Tuning a minibinder against the flagellar protein FliJ

The target was FliJ from Flavobacteriaceae, a protein that helps export the building blocks of the bacterial flagellum. The binding site comprised two helical stretches and the loop at its C-terminal end.

Target sequence: MKIELPYKINVHRKLCIKKDIIELNQWIDTLSALNIELEQLKLIEKQLLKNSMIETNLLGLRRKNTLVMGMLCKYEQELNTEFEYGAKEYDGLRAKEHEKKRDVFTALGQEFIQLKQMIYHNLLKYQRR

Starting minibinder, 63 residues: SAIERLQEEYSDEAIEAMIASGADWEDALDRFMDLLKRLAREAPELFDEGLRILINFLRRRPQ

The predicted pose of the binder on its target:
Amino acid sequence: MKIELPYKINVHRKLCIKKDIIELNQWIDTLSALNIELEQLKLIEKQLLKNSMIETNLLGLRRKNTLVMGMLCKYEQELNTEFEYGAKEYDGLRAKEHEKKRDVFTALGQEFIQLKQMIYHNLLKYQRR
Amino acid sequence: SAIERLQEEYSDEAIEAMIASGADWEDALDRFMDLLKRLAREAPELFDEGLRILINFLRRRPQ
């Protein structure tokens, strides 16, 4: 028999987890959009820049995007299960776990911005030979 | 403006006309890149739109 949480604590728990799920879904949507942008940048590299370093960075970032997406989807399943069936109050440890996921997402986004800036720089120097 | 020229000269209709007439794709690309460089100087806030047009143009490259 499970120990049930007090009403106010259970309401607070569900609200906090719901907030985390909403943010997490935004991250997943962002990574889906990033995957599309990576295909577009790959087209630019293949047809114009033809730069092996940029190609390698694009492939690496594509792989990282896939791995982080898998991690976030697994985390979403965990949060959904905890929202529906959890018996533990939302505490600082739960918040720190969510922050760790945010840090991974943010770092990937920063890496993409840096790669995009490198590609833009190379585009502005483009000349046909 | 550079963005208006990109939108007009590399519209879907203009690209279809290039393909139908057998225009030199490499020369069209060179002209695109000149306009994109001009766009970066004139209106850098619109550079992402220029890139969107570039992607659409590159996808239409004849085999």

On the target, one stretch ran from Gln40 to Leu48, the other from Lys116 to Lys125, and the loop supplied Tyr126, Gln127 and Arg128. The binder faced them with its third and fourth helices. Each design added one binder mutation to the baseline, the best sequence up to that point. All structures and outcomes here were computed, and none was tested experimentally.

1. Predicted binding was severely impaired by mutating leucine 58 to lysine. From the fourth helix, the leucine had nestled against the target's Leu43, Ile44, Gln47 and Leu48, and its backbone had hydrogen-bonded to Gln47. With lysine, no reliable bound structure emerged, probably because a charge is costly to bury in such a greasy patch.

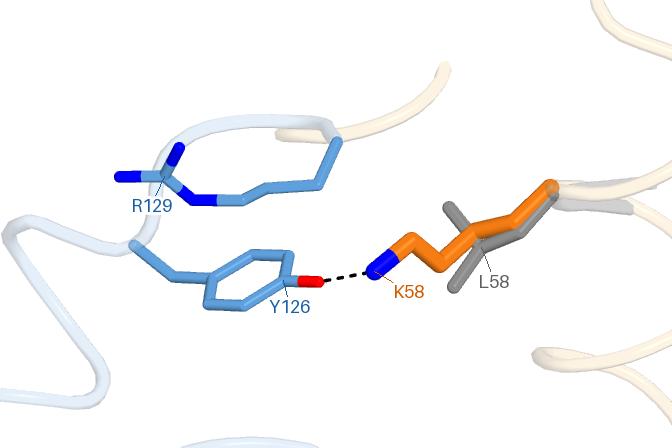
Leucine 58 (gray) to lysine (orange), with the old binder laid onto the new pose and the target's Tyr126 and Arg129 in blue. Only one of the repeated predictions is pictured each time, with dashes for its possible hydrogen bonds; some don't hold up in repeat predictions, and the text doesn't count them.

2. With aspartate 30 changed to glutamine, the binder was expected to hold on about as well as the baseline. This third-helix position traded its packing and salt bridge with the target's Arg128 for a hydrogen bond to that residue's backbone. Among other shifts, binder Asp24 picked up a salt bridge to Arg128, which may have compensated.

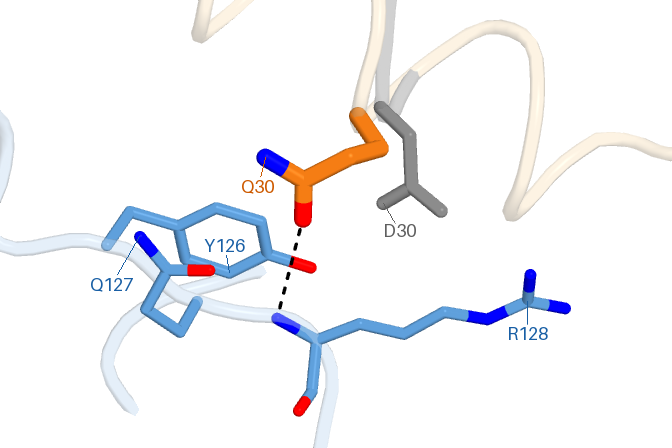
Aspartate 30 to glutamine, beside the target's Tyr126, Gln127 and Arg128.

3. Leucine 46 to glutamine was predicted to preserve the baseline's affinity. The position lay in a binder loop, and neither side chain made lasting contact with the target, which likely explained the tolerance.

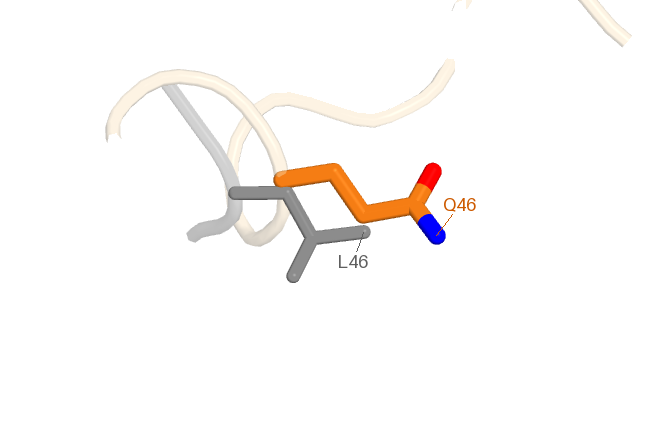
Leucine 46 to glutamine, with no target residue near enough to draw.

4. For alanine 40 to leucine, the computed outcome was negative for binding. Both residues touched the target's Leu124 from the third helix, but binder Phe47 now lost its contact with Leu124, and binder Leu51 lost the target's Tyr120. The larger side chain may have crowded an already close fit.

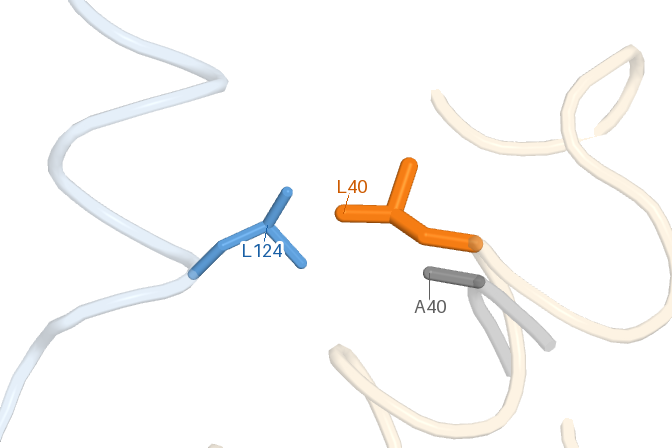
Alanine 40 to leucine, next to the target's Leu124.

5. Lysine 37 to arginine sent predicted affinity up, and this design became the baseline. The lysine, on the third helix, had rested against the target's Leu124 and hydrogen-bonded to the backbone of Tyr126. Arginine kept both interactions and added a bond to the Leu124 backbone, while binder Ile55 gained contact with target Leu43. Arginine's broad, hydrogen-donating tip plausibly suited the carbonyls exposed where the target's helix ended.

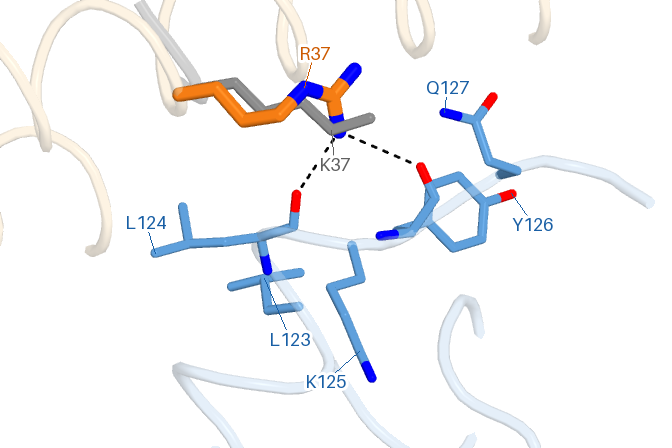
Lysine 37 to arginine, with the target's Leu123 through Gln127.

6. For modelled binding, leucine 58 to aspartate was very harmful. In place of the leucine's fit against the target's Leu43, Ile44, Gln47 and Leu48, there was no dependable docking arrangement. Charges of both signs had now fared badly here, pointing to a need for a nonpolar side chain.

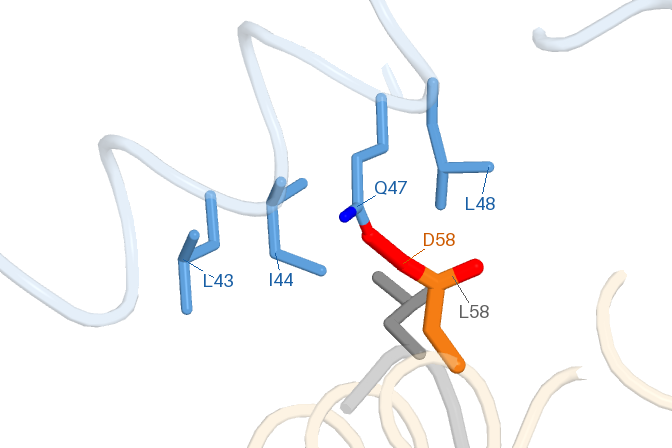
Leucine 58 to aspartate, with the target's Leu43, Ile44, Gln47 and Leu48.

7. Predicted binding was preserved on changing aspartate 30 to glutamate. Either acid formed a salt bridge with the target's Arg128, whose flexible side chain could presumably accommodate the extra length.

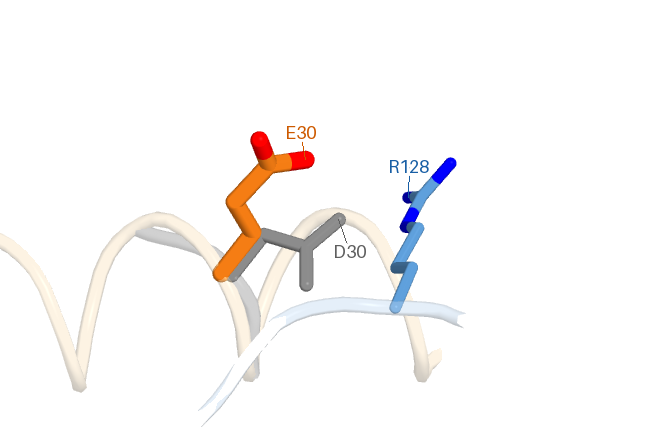
Aspartate 30 to glutamate, alongside the target's Arg128.

8. With leucine 51 changed to alanine, the binder was predicted to stick better than the baseline, and the mutation was kept. Alanine still met the target's Tyr120 from the fourth helix. Binder Asp48 gained a salt bridge to target Lys116, although binder Ile55 lost touch with target Leu43. A smaller residue may have let the helix settle more comfortably against the bulky tyrosine ring.

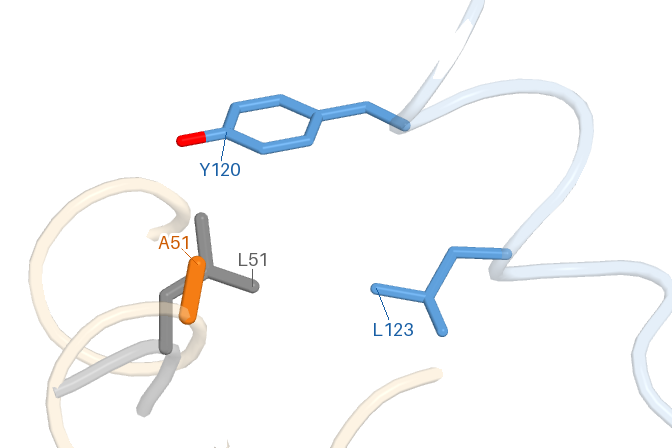
Leucine 51 to alanine, near the target's Tyr120 and Leu123.

9. Glutamate 26 to aspartate was predicted to leave affinity near the baseline's. Both residues, on the third helix, leaned on the target's Arg128. Binder Asp27 lost its salt bridge to Arg128, and binder Leu29 and Met33 parted from target Tyr126, suggesting that these loop contacts were dispensable.

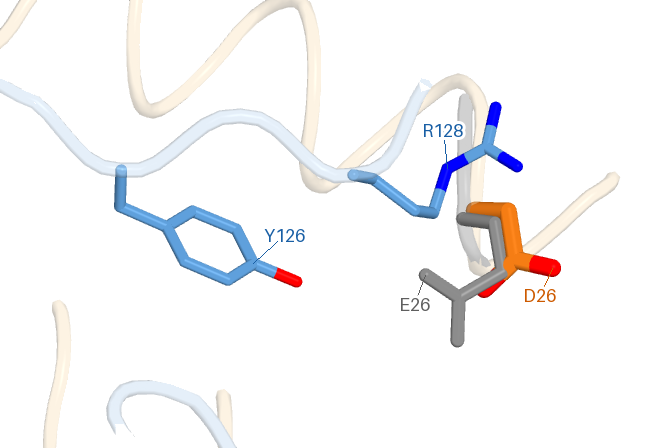
Glutamate 26 to aspartate, with the target's Tyr126 and Arg128.

10. The computed effect of isoleucine 55 to valine was positive for binding, making this the new baseline. Valine, also branched and hydrophobic but one carbon smaller, met the same target residues from the fourth helix, Gln40 and Ile44. The contacts did not explain the gain.

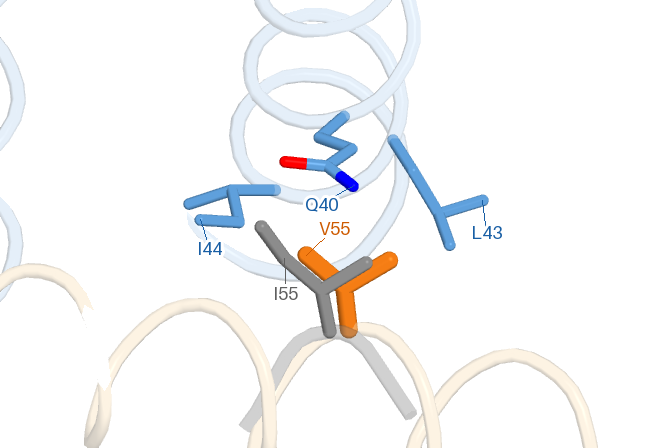
Isoleucine 55 to valine, beside the target's Gln40, Leu43 and Ile44.

11. Leucine 36 to proline sent predicted affinity sharply down. Leucine had packed against the target's Leu123, whereas proline only grazed Leu124. The salt bridge from binder Asp27 to target Arg128 disappeared, as did the bond from binder Arg37 to the Leu124 backbone. Proline lacks the backbone hydrogen that a helix relies on, so it probably distorted the third helix as well as removing a hydrophobic contact.

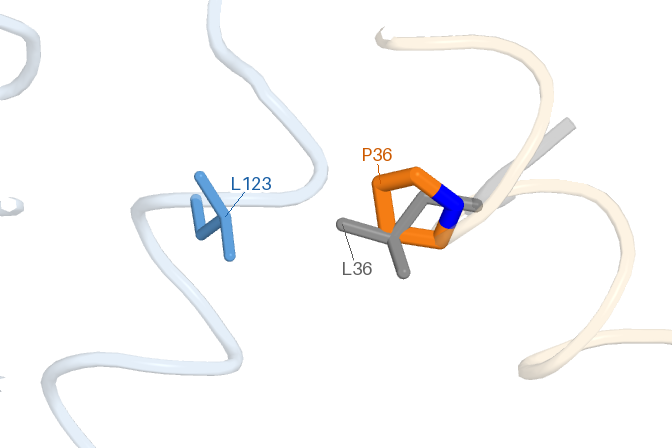
Leucine 36 to proline, next to the target's Leu123.

12. For expected binding, leucine 29 to valine was of little consequence. The shorter third-helix side chain stayed against the target's Tyr126 but no longer reached Leu48, a contact that apparently contributed little.

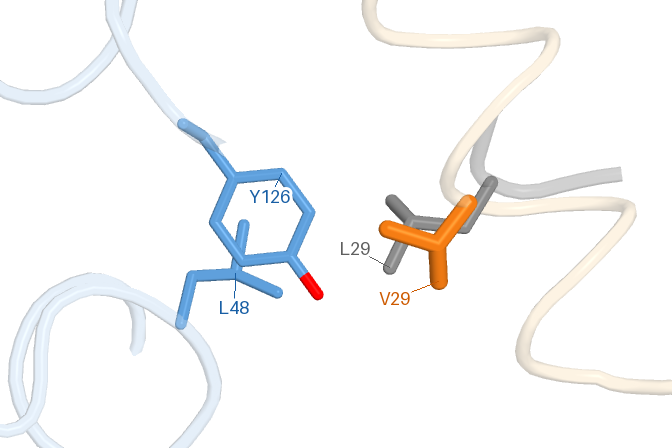
Leucine 29 to valine, with the target's Leu48 and Tyr126.

13. Modelled binding was greatly weakened by mutating arginine 37 to methionine. Methionine is long too, but its side chain cannot donate the hydrogen bonds that arginine made to the target's backbone at Leu124 and Tyr126. Perhaps for want of that anchor, the binder adopted a different pose, with the methionine against the target's Asn35, Thr66 and Met69.

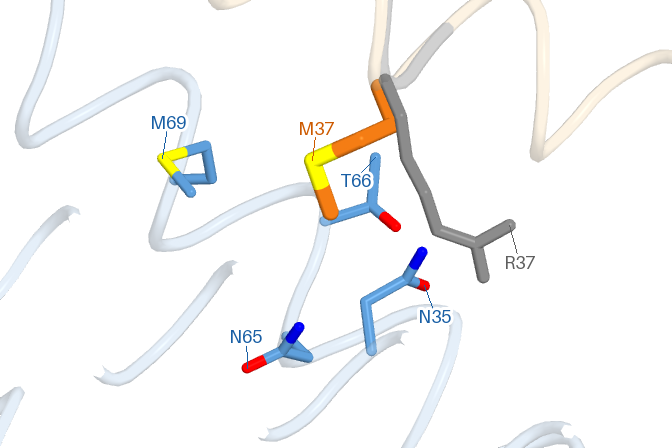
Arginine 37 to methionine, with the old binder laid onto the new pose near the target's Asn35, Asn65, Thr66 and Met69.

14. The design carrying methionine 33 to isoleucine was expected to bind about as well as the baseline. Both side chains reached from the third helix to the target's Leu123 and Tyr126, so either hydrophobic shape seemed adequate.

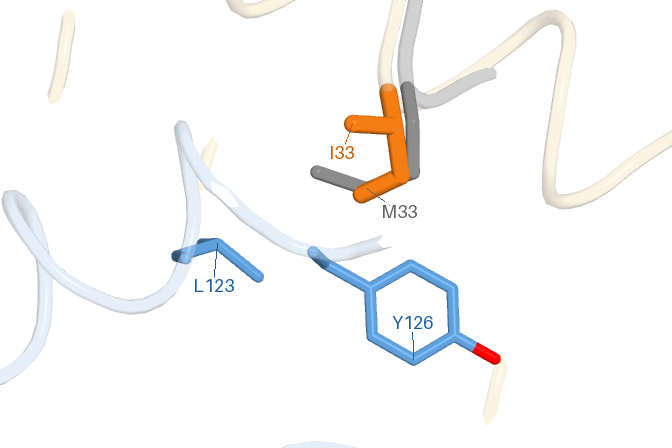
Methionine 33 to isoleucine, beside the target's Leu123 and Tyr126.

15. Glutamate 26 to glycine was predicted to maintain affinity. Packing against the target's Arg128 gave way to a hydrogen bond from the glycine backbone. Binder Leu29 lost target Tyr126, and contact with target Leu43 passed from binder Leu58 to Val55. The glutamate side chain appeared to be optional.

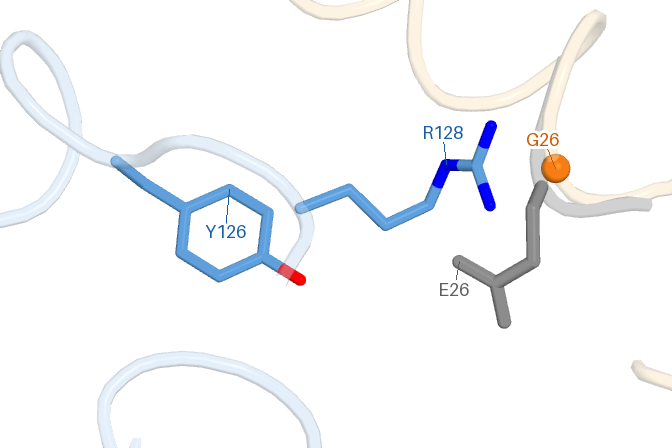
Glutamate 26 to glycine, near the target's Tyr126 and Arg128.

16. Against the baseline, aspartate 27 to tyrosine came out negative for computed binding. The third-helix aspartate had formed a salt bridge with the target's Arg128, while tyrosine found no stable partner on the target. Binder Glu26 took up a bridge to Arg128, but the design still fell short.

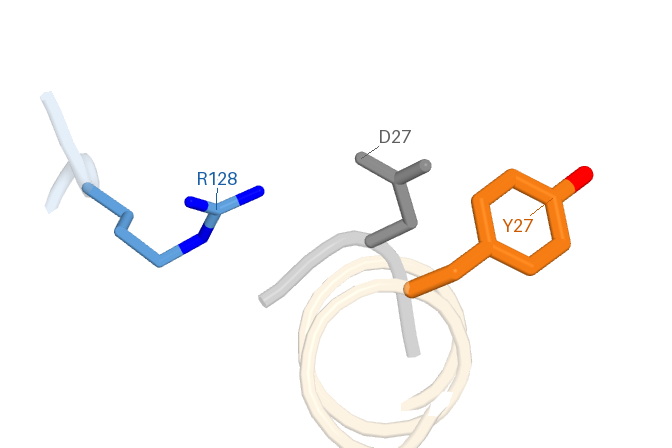
Aspartate 27 to tyrosine, with the target's Arg128.

17. Aspartate 27 to glutamate left predicted affinity flat. Glutamate also gave up the salt bridge to the target's Arg128 and made no persistent contact. Losing that bridge therefore could not by itself explain the tyrosine result. Keeping a negative charge nearby, or avoiding a bulky ring, may have mattered more.

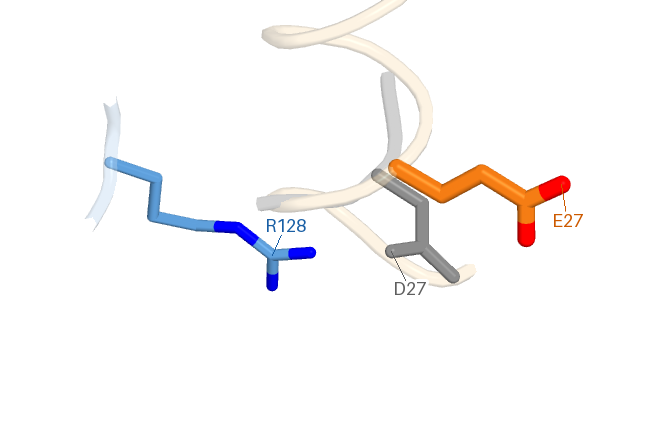
Aspartate 27 to glutamate, with the target's Arg128.

18. For predicted binding, arginine 37 to threonine was highly damaging. Arginine had bonded to the target's backbone at Leu124 and Tyr126, and with threonine the binder could not be placed with confidence. Threonine can donate a hydrogen bond, but it was probably too short to span the gap.

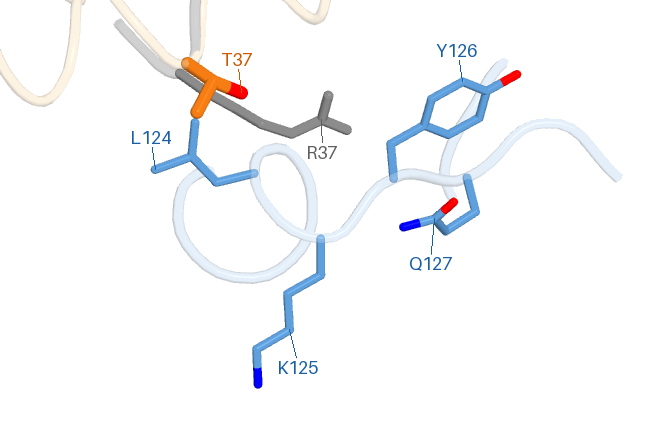
Arginine 37 to threonine, with the target's Leu124 through Gln127.

19. Computed binding was essentially unchanged by mutating glutamate 26 to tyrosine. The tyrosine lay against the target's Arg128 as the glutamate had, another sign that this position demanded no particular size or charge.

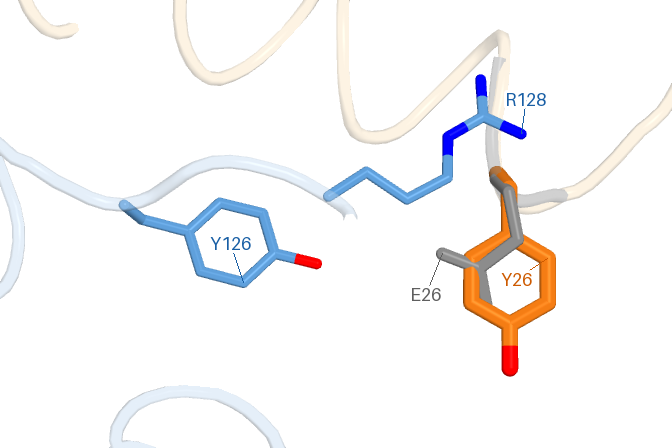
Glutamate 26 to tyrosine, alongside the target's Tyr126 and Arg128.

The best overall was design 10, which combined lysine 37 to arginine, leucine 51 to alanine and isoleucine 55 to valine. It was predicted to bind far better than the starting design, and its interface was modelled with confidence.

Final sequence: SAIERLQEEYSDEAIEAMIASGADWEDALDRFMDLLRRLAREAPELFDEGARILVNFLRRRPQ

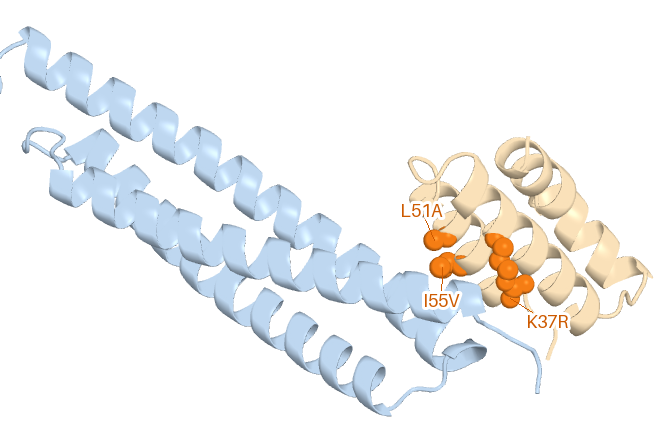
The final complex, with the target in pale blue, the binder in pale orange and the side chains that differ from the start as orange spheres.

So what did FliJ want from a binder? The predictions favored a hydrophobic face paired with a polar anchor. Binder Leu58 covered the target patch around Ile44 and Leu48, while Leu36 and a nonpolar residue at binder position 33 met target Leu123. The anchor was a long hydrogen-bond donor at binder position 37, with arginine ahead of lysine, reaching the target's backbone at Leu124 and Tyr126.

Elsewhere on that face, the predictions preferred smaller side chains: alanine over leucine at binder positions 40 and 51, and valine over isoleucine at 55. Near the target's terminal loop, binder positions 26, 29 and 30 accepted every replacement tried, while 27 did best with an acid. The things to avoid were a charge at 58, a short or nonpolar residue at 37, proline at 36, extra bulk at 40 and tyrosine at 27.